The target is a STAS/SEC14 domain-containing protein from Flavobacteriaceae: MPNKIEHTVYPEYIEITMYGTILPSVEKAEALQRWSKILDLCKKENRKKVLAVSHFEGVYQIDTSFNLVENAGKLGWDHSYKLALVVEDKERFLRLMFIETAMIQYGYEMKLFDKKRAAIKWLLE

The starting antibody Fv, numbered sequentially along each chain: VH: EVQLVQSGGGLVQPGRSLRLSCTASGFDFSYGPMSWVRQAPGKGLEWVGFIDDKPNSYTTEYAASVKGRFTISRDDSKSIAYLQMNSLKTEDTAVYYCTRRGIFGLYWGQGTLVTVSS VL: DVVMTQSPLSLPVTPGEPASISCRSSQSLLLRNGINLLDWYLQKPGQSPQLLIYLASYRASGVPDRFSGSGSGTDFTLKISRVEAEDVGVYYCMQDIRPFRYTFGPGTKVDIK

Structure prediction before any mutation:
Amino acid sequence: MPNKIEHTVYPEYIEITMYGTILPSVEKAEALQRWSKILDLCKKENRKKVLAVSHFEGVYQIDTSFNLVENAGKLGWDHSYKLALVVEDKERFLRLMFIETAMIQYGYEMKLFDKKRAAIKWLLE
Amino acid sequence: EVQLVQSGGGLVQPGRSLRLSCTASGFDFSYGPMSWVRQAPGKGLEWVGFIDDKPNSYTTEYAASVKGRFTISRDDSKSIAYLQMNSLKTEDTAVYYCTRRGIFGLYWGQGTLVTVSS
Amino acid sequence: DVVMTQSPLSLPVTPGEPASISCRSSQSLLLRNGINLLDWYLQKPGQSPQLLIYLASYRASGVPDRFSGSGSGTDFTLKISRVEAEDVGVYYCMQDIRPFRYTFGPGTKVDIK
Repeated sequence: MPNKIEHTVYPEYIEITMYGTILPSVEKAEALQRWSKILDLCKKENRKKVLAVSHFEGVYQIDTSFNLVENAGKLGWDHSYKLALVVEDKERFLRLMFIETAMIQYGYEMKLFDKKRAAIKWLLE
Repeated sequence: EVQLVQSGGGLVQPGRSLRLSCTASGFDFSYGPMSWVRQAPGKGLEWVGFIDDKPNSYTTEYAASVKGRFTISRDDSKSIAYLQMNSLKTEDTAVYYCTRRGIFGLYWGQGTLVTVSS
Repeated sequence: DVVMTQSPLSLPVTPGEPASISCRSSQSLLLRNGINLLDWYLQKPGQSPQLLIYLASYRASGVPDRFSGSGSGTDFTLKISRVEAEDVGVYYCMQDIRPFRYTFGPGTKVDIK
């Protein structure tokens, strides 16, 4: 399953859609690389409000997700960004609730949604 | 292994100054805030303040009890956080801890005793 | 500011008996996702505080299962099902809803009578 990132720039936010398959042997490195690319797009398009829609097959291990939280600042994700993450898969959504919590504890503005419309509404409040 | 090793305490007279140091290892010090918490003898834990990282402009916040007298700073190249304590009062007598947010709670230094007495 | 209270402030216990410590916050610590930002720390004599329970109900690594946390919103409880001599110390609840601006309860001193 090829990894792919698509984006659409709106007046107040950037929408990023992600496709691919999680490969356990390289999942930490690929996750860091992907979010680095996402942040590069946000900087290029001058958008701090980010709608990320995840269509990945498979589920990150919990330590991969915590590694992303710990490295968010190093990737360039500062507290001025606002992230709405849309995950329609119920199992992935439940696992990501701890990551949402960790992001909040690290001072980042991030919220998890199962519907894109609700995510956009929150992002633009 | 995350370690926070503290130094710089001692006995001082009221009105004097001390600087406490907290040397970090086992994590990327440059990204993430550092906090200070104190504990007066026989008393509870009291938050003192924090300093954020460079991406967040090194912003600081302080408890009302120390605001204007204490300054938190950091040297990312040395992985050291500092607590500069000026105009010390007897009620500042405490064990001072540096802390760092981990995934499952705070990491704590070993504590440094500051005694302010005439 | 988030104000944290605890009761009792002093808890003499007989080894082998249960103990219960209450913590209250002036504001809800409950996130929309159902997780409570409340941690419990134990400070044994002469030591730095150590994490006991995180997110209201999850035991930290190496913490015996005789410790349990419960509660939600503004009211939280730490229970020790059978107190042992090594459990002596001061127990603190801590709010984490204000990142990096931690507020602690006044502490509950658990001691063997």

All structures and outcomes here come from computed predictions, and none has been measured.

Q: The reference is the best design so far, initially the starting one. Does heavy R101L/light D96L make its association with the target less stable?

A: Yes, association is predicted to become less stable. Heavy Leu101 keeps the arginine's packing on target Gln105 and Tyr106 and adds a backbone hydrogen bond to Tyr106. But light Leu96 cannot form the aspartate's hydrogen bond to Gln105, and nearby contacts shift. That lost bond may matter, though neither substitution is isolated.

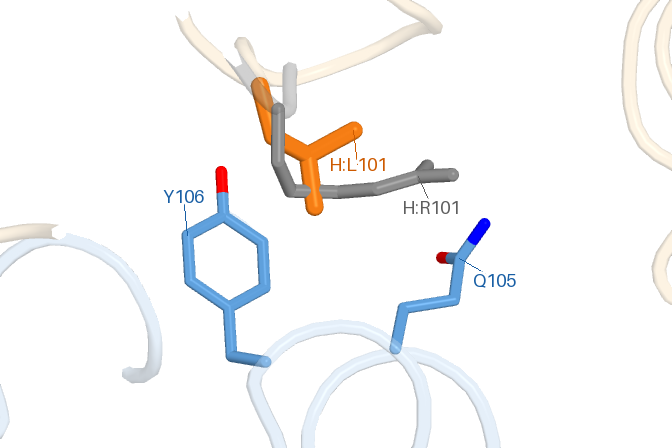
Heavy R101L by target Gln105 and Tyr106, with the old side chain gray, the new orange and the target blue. Throughout, dashed lines are the polar contacts of just the one model drawn; the text goes by what most predictions agree on, which may be fewer bonds.

Q: Would you keep the heavy Y31V/light F100L variant or drop it?

A: Drop it; predicted binding suffers greatly, and no reliable placement emerges. In the reference, heavy Tyr31 lies against target Gly73 and Lys74, and light Phe100 against His79, Tyr106 and Gly107. Smaller aliphatic groups may cover these glycine-containing surfaces less well than flat rings.

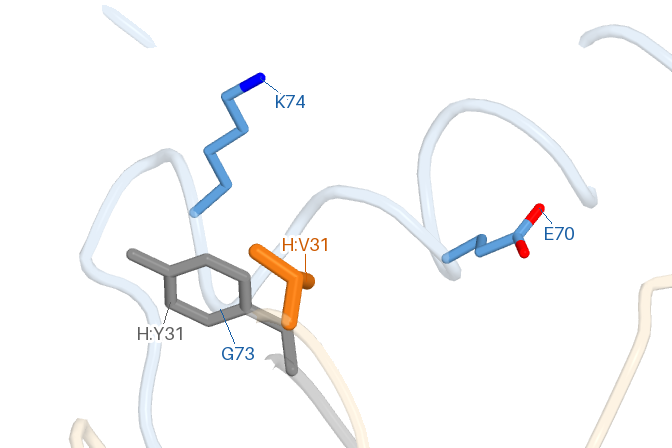
Heavy Y31V by target Glu70, Gly73 and Lys74.

Q: Would heavy F104L/light Y58F hurt how this binder sticks to the target?

A: No, it is predicted to have no real effect, so the reference stays. Light Phe58 meets target Phe98 as the tyrosine did, suggesting the hydroxyl is dispensable. Heavy Leu104 gives up the phenylalanine's contact with target Phe66 at little apparent cost.

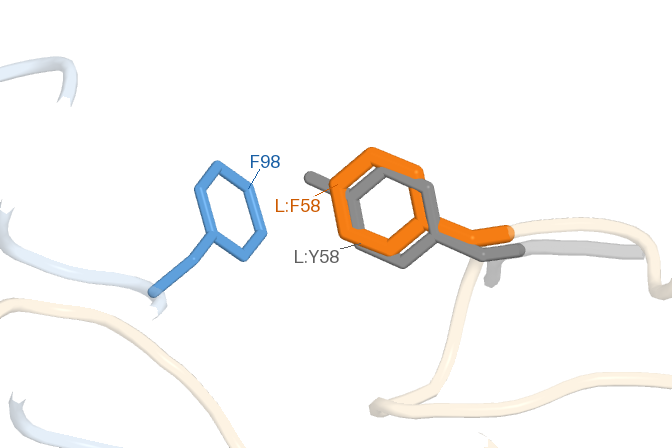
Light Y58F by target Phe98.

Q: Is light P99L/F100Q predicted to bind less well than the reference?

A: Yes, much weaker binding is predicted, with no dependable model of the complex. Light Pro99 rests on target Gly107, beside light Phe100. Removing both the rigid proline and the aromatic ring could reshape CDR-L3 and weaken its packing.

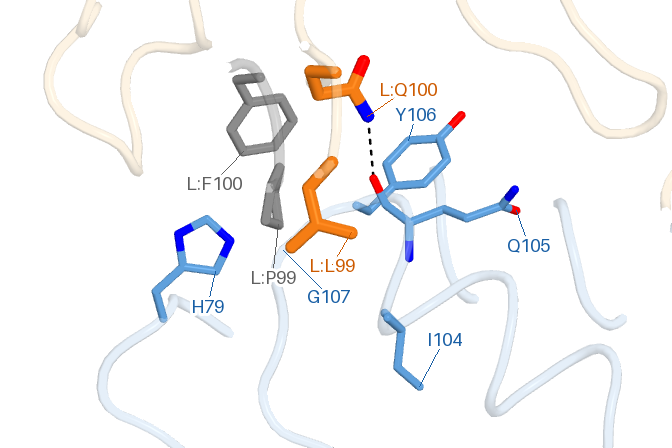
Light P99L/F100Q by target His79 and Ile104 through Gly107.

Q: Does light N33M/D96Y make the association less stable?

A: Yes, it is predicted to be far less stable, and the binder's position becomes uncertain. Light Asn33 hydrogen-bonds to target Glu100, Thr101 and the Met97 backbone, which methionine cannot reproduce. Tyrosine also puts a bulky ring where light Asp96 bonds to target Gln105. Either change could be responsible.

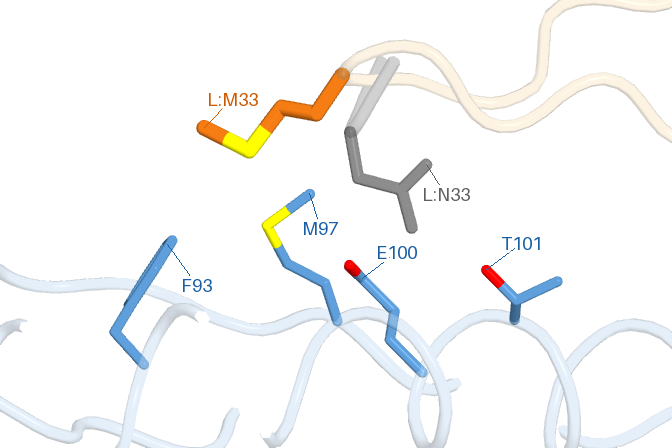
Light N33M laid onto the reference pose, by target Phe93, Met97, Glu100 and Thr101.

Q: Would you keep heavy Y31P/D52M or drop it?

A: Drop it; modelled binding suffers. Heavy Pro31 still reaches target Lys74 but loses the tyrosine's contact with Gly73. Heavy Met52, like the aspartate, only grazes target His79, and light Phe100 leaves target Gly107. Thinner packing is a plausible cause.

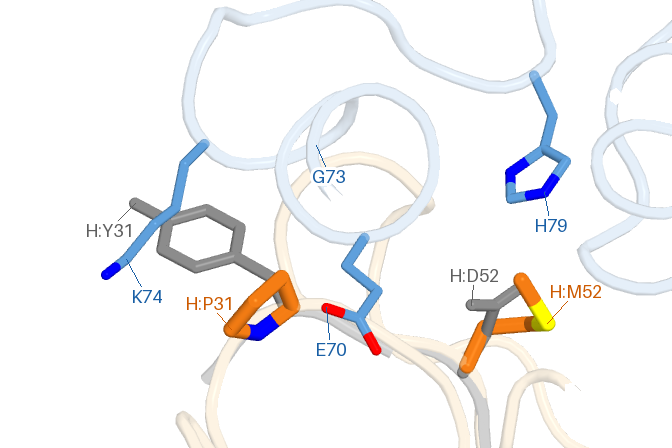
Heavy Y31P/D52M by target Glu70, Gly73, Lys74 and His79.

Q: Would light R32S hurt how the binder sticks?

A: No, it is predicted to help, and this variant becomes the reference. Light Arg32 hydrogen-bonds to the backbone of target Leu112, but holds a positive charge close to target Lys111. The small, neutral serine loses that bond and only brushes Lys111. Relief of charge repulsion probably outweighs the loss.

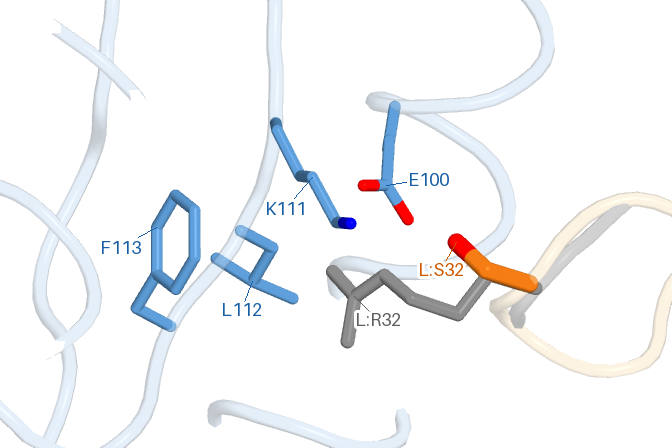
Light R32S by target Glu100, Lys111, Leu112 and Phe113.

Q: Would light L37F/F100V be expected to bind less well than the reference?

A: Yes, far weaker binding is expected, and no convincing arrangement is found. Light Leu37 sits against target Gln105, where phenylalanine may be too large. Valine at light 100 may be too small to span target His79, Tyr106 and Gly107.

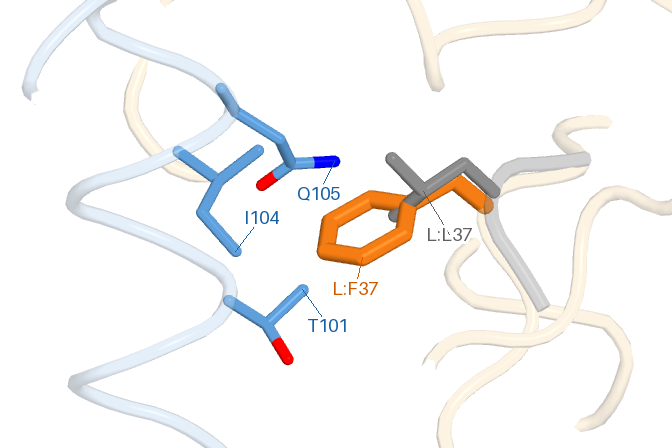
Light L37F laid onto the reference pose, by target Thr101, Ile104 and Gln105.

Q: Does heavy R101M/F104L make the association less stable?

A: Yes, computed stability falls sharply. Heavy Met101 keeps the arginine's contact with target Tyr106 but loses Gln105, and heavy Leu104 again misses target Phe66. Since F104L was tolerated in another pairing, suspicion falls on R101M, without proof.

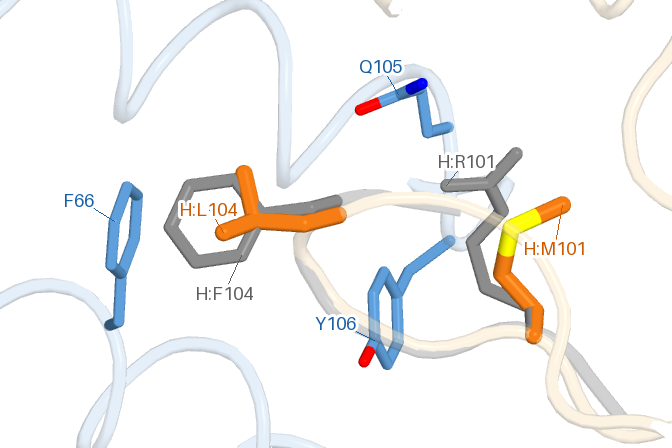
Heavy R101M/F104L by target Phe66, Gln105 and Tyr106.

Q: Would you keep heavy Y31R/light F100H or drop it?

A: Drop it; predicted binding is much poorer, with no settled placement. Heavy Arg31 would bring positive charge toward target Lys74, where the tyrosine lay. Light His100 retains a ring, but a smaller, more polar one that may suit target His79 and Tyr106 less well than phenylalanine.

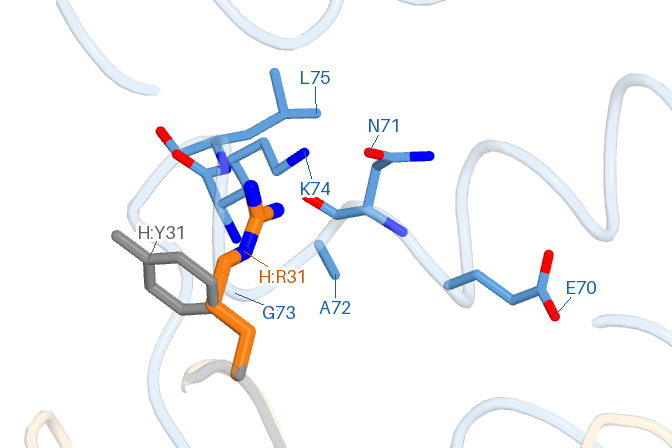
Heavy Y31R laid onto the reference pose, by target Glu70 through Leu75.

Q: Would heavy R101Y hurt how the binder sticks?

A: Yes, it is predicted to hurt badly, leaving no trustworthy model of the complex. This single substitution shows that heavy Arg101, lying along target Gln105 and Tyr106, matters. Variants with leucine or methionine here also fared poorly, so arginine's combination of reach, flexibility and charge may count for more than nonpolar bulk.

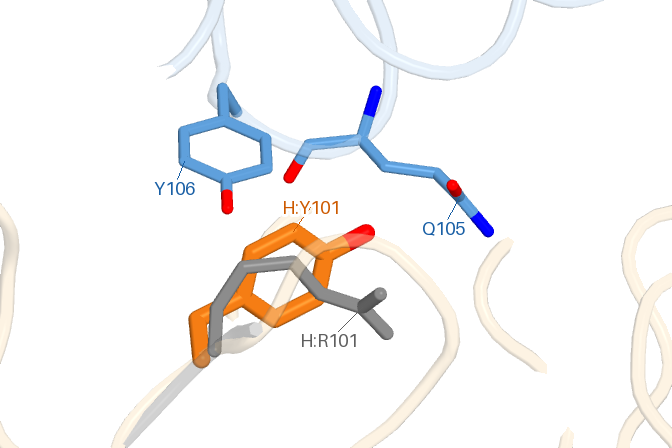
Heavy R101Y laid onto the reference pose, by target Gln105 and Tyr106.

Q: Is light L31S predicted to bind less well than the reference?

A: Yes, much weaker binding is predicted. Light Leu31 nestles against Thr101 and Ile104 on a target helix, whereas serine makes no lasting contact. The short polar side chain presumably leaves this hydrophobic patch uncovered.

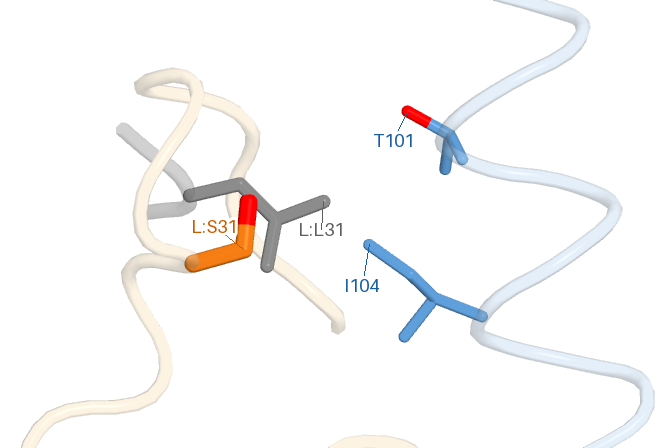
Light L31S by target Thr101 and Ile104.

Q: Does heavy P55I/light I35M make the association less stable?

A: No, association is predicted to become more stable, and both substitutions enter the reference. Heavy Pro55 hardly reaches target Asp78, while isoleucine packs against both Gly76 and Asp78. Light Met35 meets the same target residues as the isoleucine it replaces: Met97, Phe98 and Thr101. Added loop contact or a better fit by flexible methionine could explain the gain.

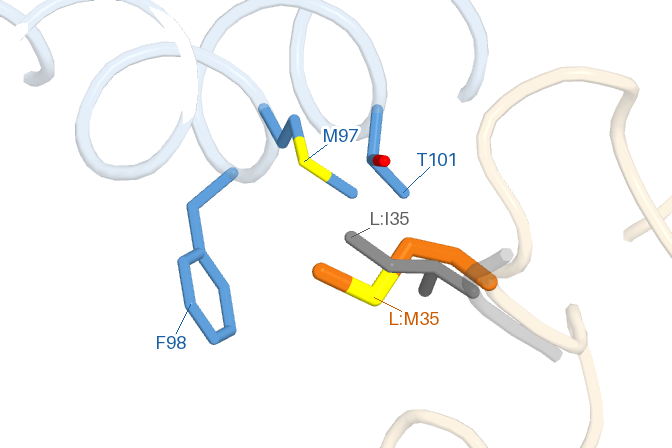
Light I35M by target Met97, Phe98 and Thr101.

Q: Would you keep heavy P33A/D52L or drop it?

A: Keep it; predicted binding improves, and the reference takes both substitutions. Heavy Leu52 packs against target His79, which the aspartate only skimmed, and light Ser32 gains a hydrogen bond to target Lys111. Heavy 33 has no steady target contact as proline or alanine, so any effect there is probably indirect. Leucine's fit may help, but the earlier variant with methionine at heavy 52 suggests that hydrophobicity alone is insufficient.

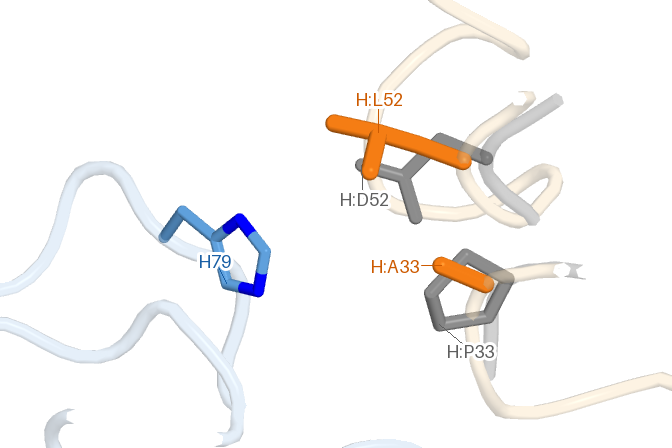
Heavy P33A/D52L by target His79.

Q: Would heavy R101Y/light L37D hurt how the binder sticks?

A: Yes, it is predicted to hurt severely, and the binder cannot be placed reliably. Heavy Arg101 and light Leu37 both lean on target Gln105. Aspartate would put a charge into that packing, but R101Y was already very damaging alone, so the cost of L37D is unknown.

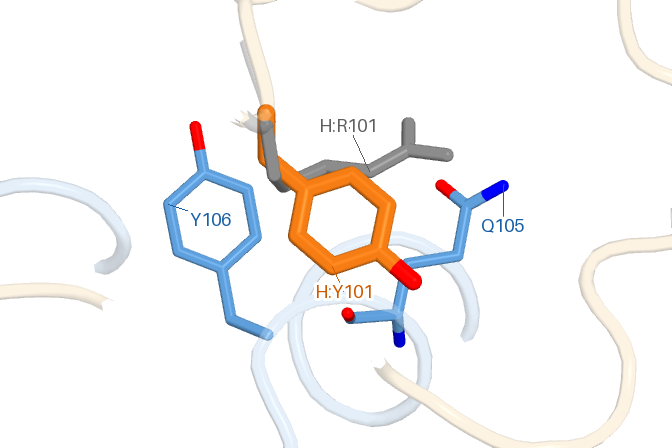
Heavy R101Y laid onto the reference pose, by target Gln105 and Tyr106.

Q: Would heavy I55P/F104I be expected to bind less well than the reference?

A: No, comparable binding is expected, and the reference stays. Restoring heavy Pro55 trades packing on target Gly76 and Asp78 for glancing contacts. Heavy Ile104 loses target Phe66, and light Ser32 loses its bond to target Lys111. The contacts do not explain why this costs so little, and the result cautions against crediting P55I alone for the earlier gain.

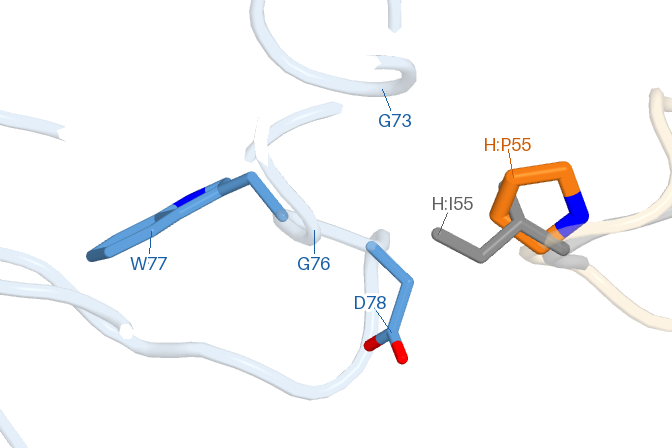
Heavy I55P by target Gly73, Gly76, Trp77 and Asp78.

The best design carries heavy P33A/D52L/P55I and light R32S/I35M, and is predicted to bind far better than the start: VH: EVQLVQSGGGLVQPGRSLRLSCTASGFDFSYGAMSWVRQAPGKGLEWVGFILDKINSYTTEYAASVKGRFTISRDDSKSIAYLQMNSLKTEDTAVYYCTRRGIFGLYWGQGTLVTVSS VL: DVVMTQSPLSLPVTPGEPASISCRSSQSLLLSNGMNLLDWYLQKPGQSPQLLIYLASYRASGVPDRFSGSGSGTDFTLKISRVEAEDVGVYYCMQDIRPFRYTFGPGTKVDIK

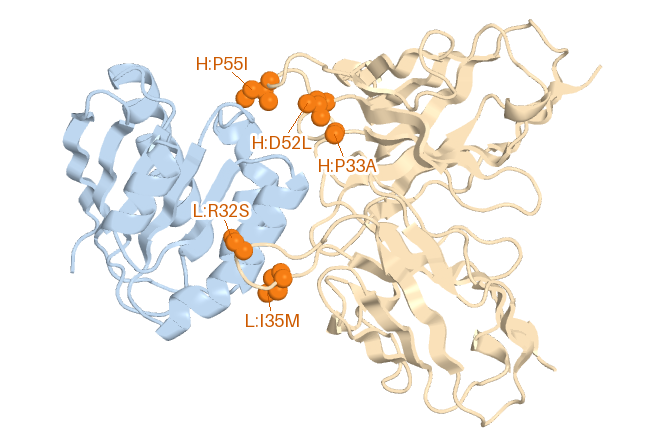
The final complex, with the target pale blue, the binder pale orange and side chains that differ from the start as orange spheres.

The predictions favor a binder that closely covers the target helix from Met97 to Tyr106. The clearest needs are heavy Arg101 against target Gln105 and Tyr106, and a hydrophobic side chain such as light Leu31 against target Thr101 and Ile104. At light 32, a small neutral residue is preferred near target Lys111.

Paired substitutions support, less directly, keeping the rings of light Phe100 by target His79, Tyr106 and Gly107 and of heavy Tyr31 by target Gly73 and Lys74. Every variant replacing either fared worse. Similar evidence favors the hydrogen bonds of light Asn33 and Asp96, and the packing of light Leu37 and Pro99. The improved designs also place heavy Leu52 on target His79 and light Met35 on target Met97 and Phe98.

Heavy 55, heavy 104 and the hydroxyl of light Tyr58 appear more forgiving. The predictions argue against positive charge beside target Lys111, a short polar residue at light 31, and trading heavy Arg101 for an aromatic or aliphatic side chain.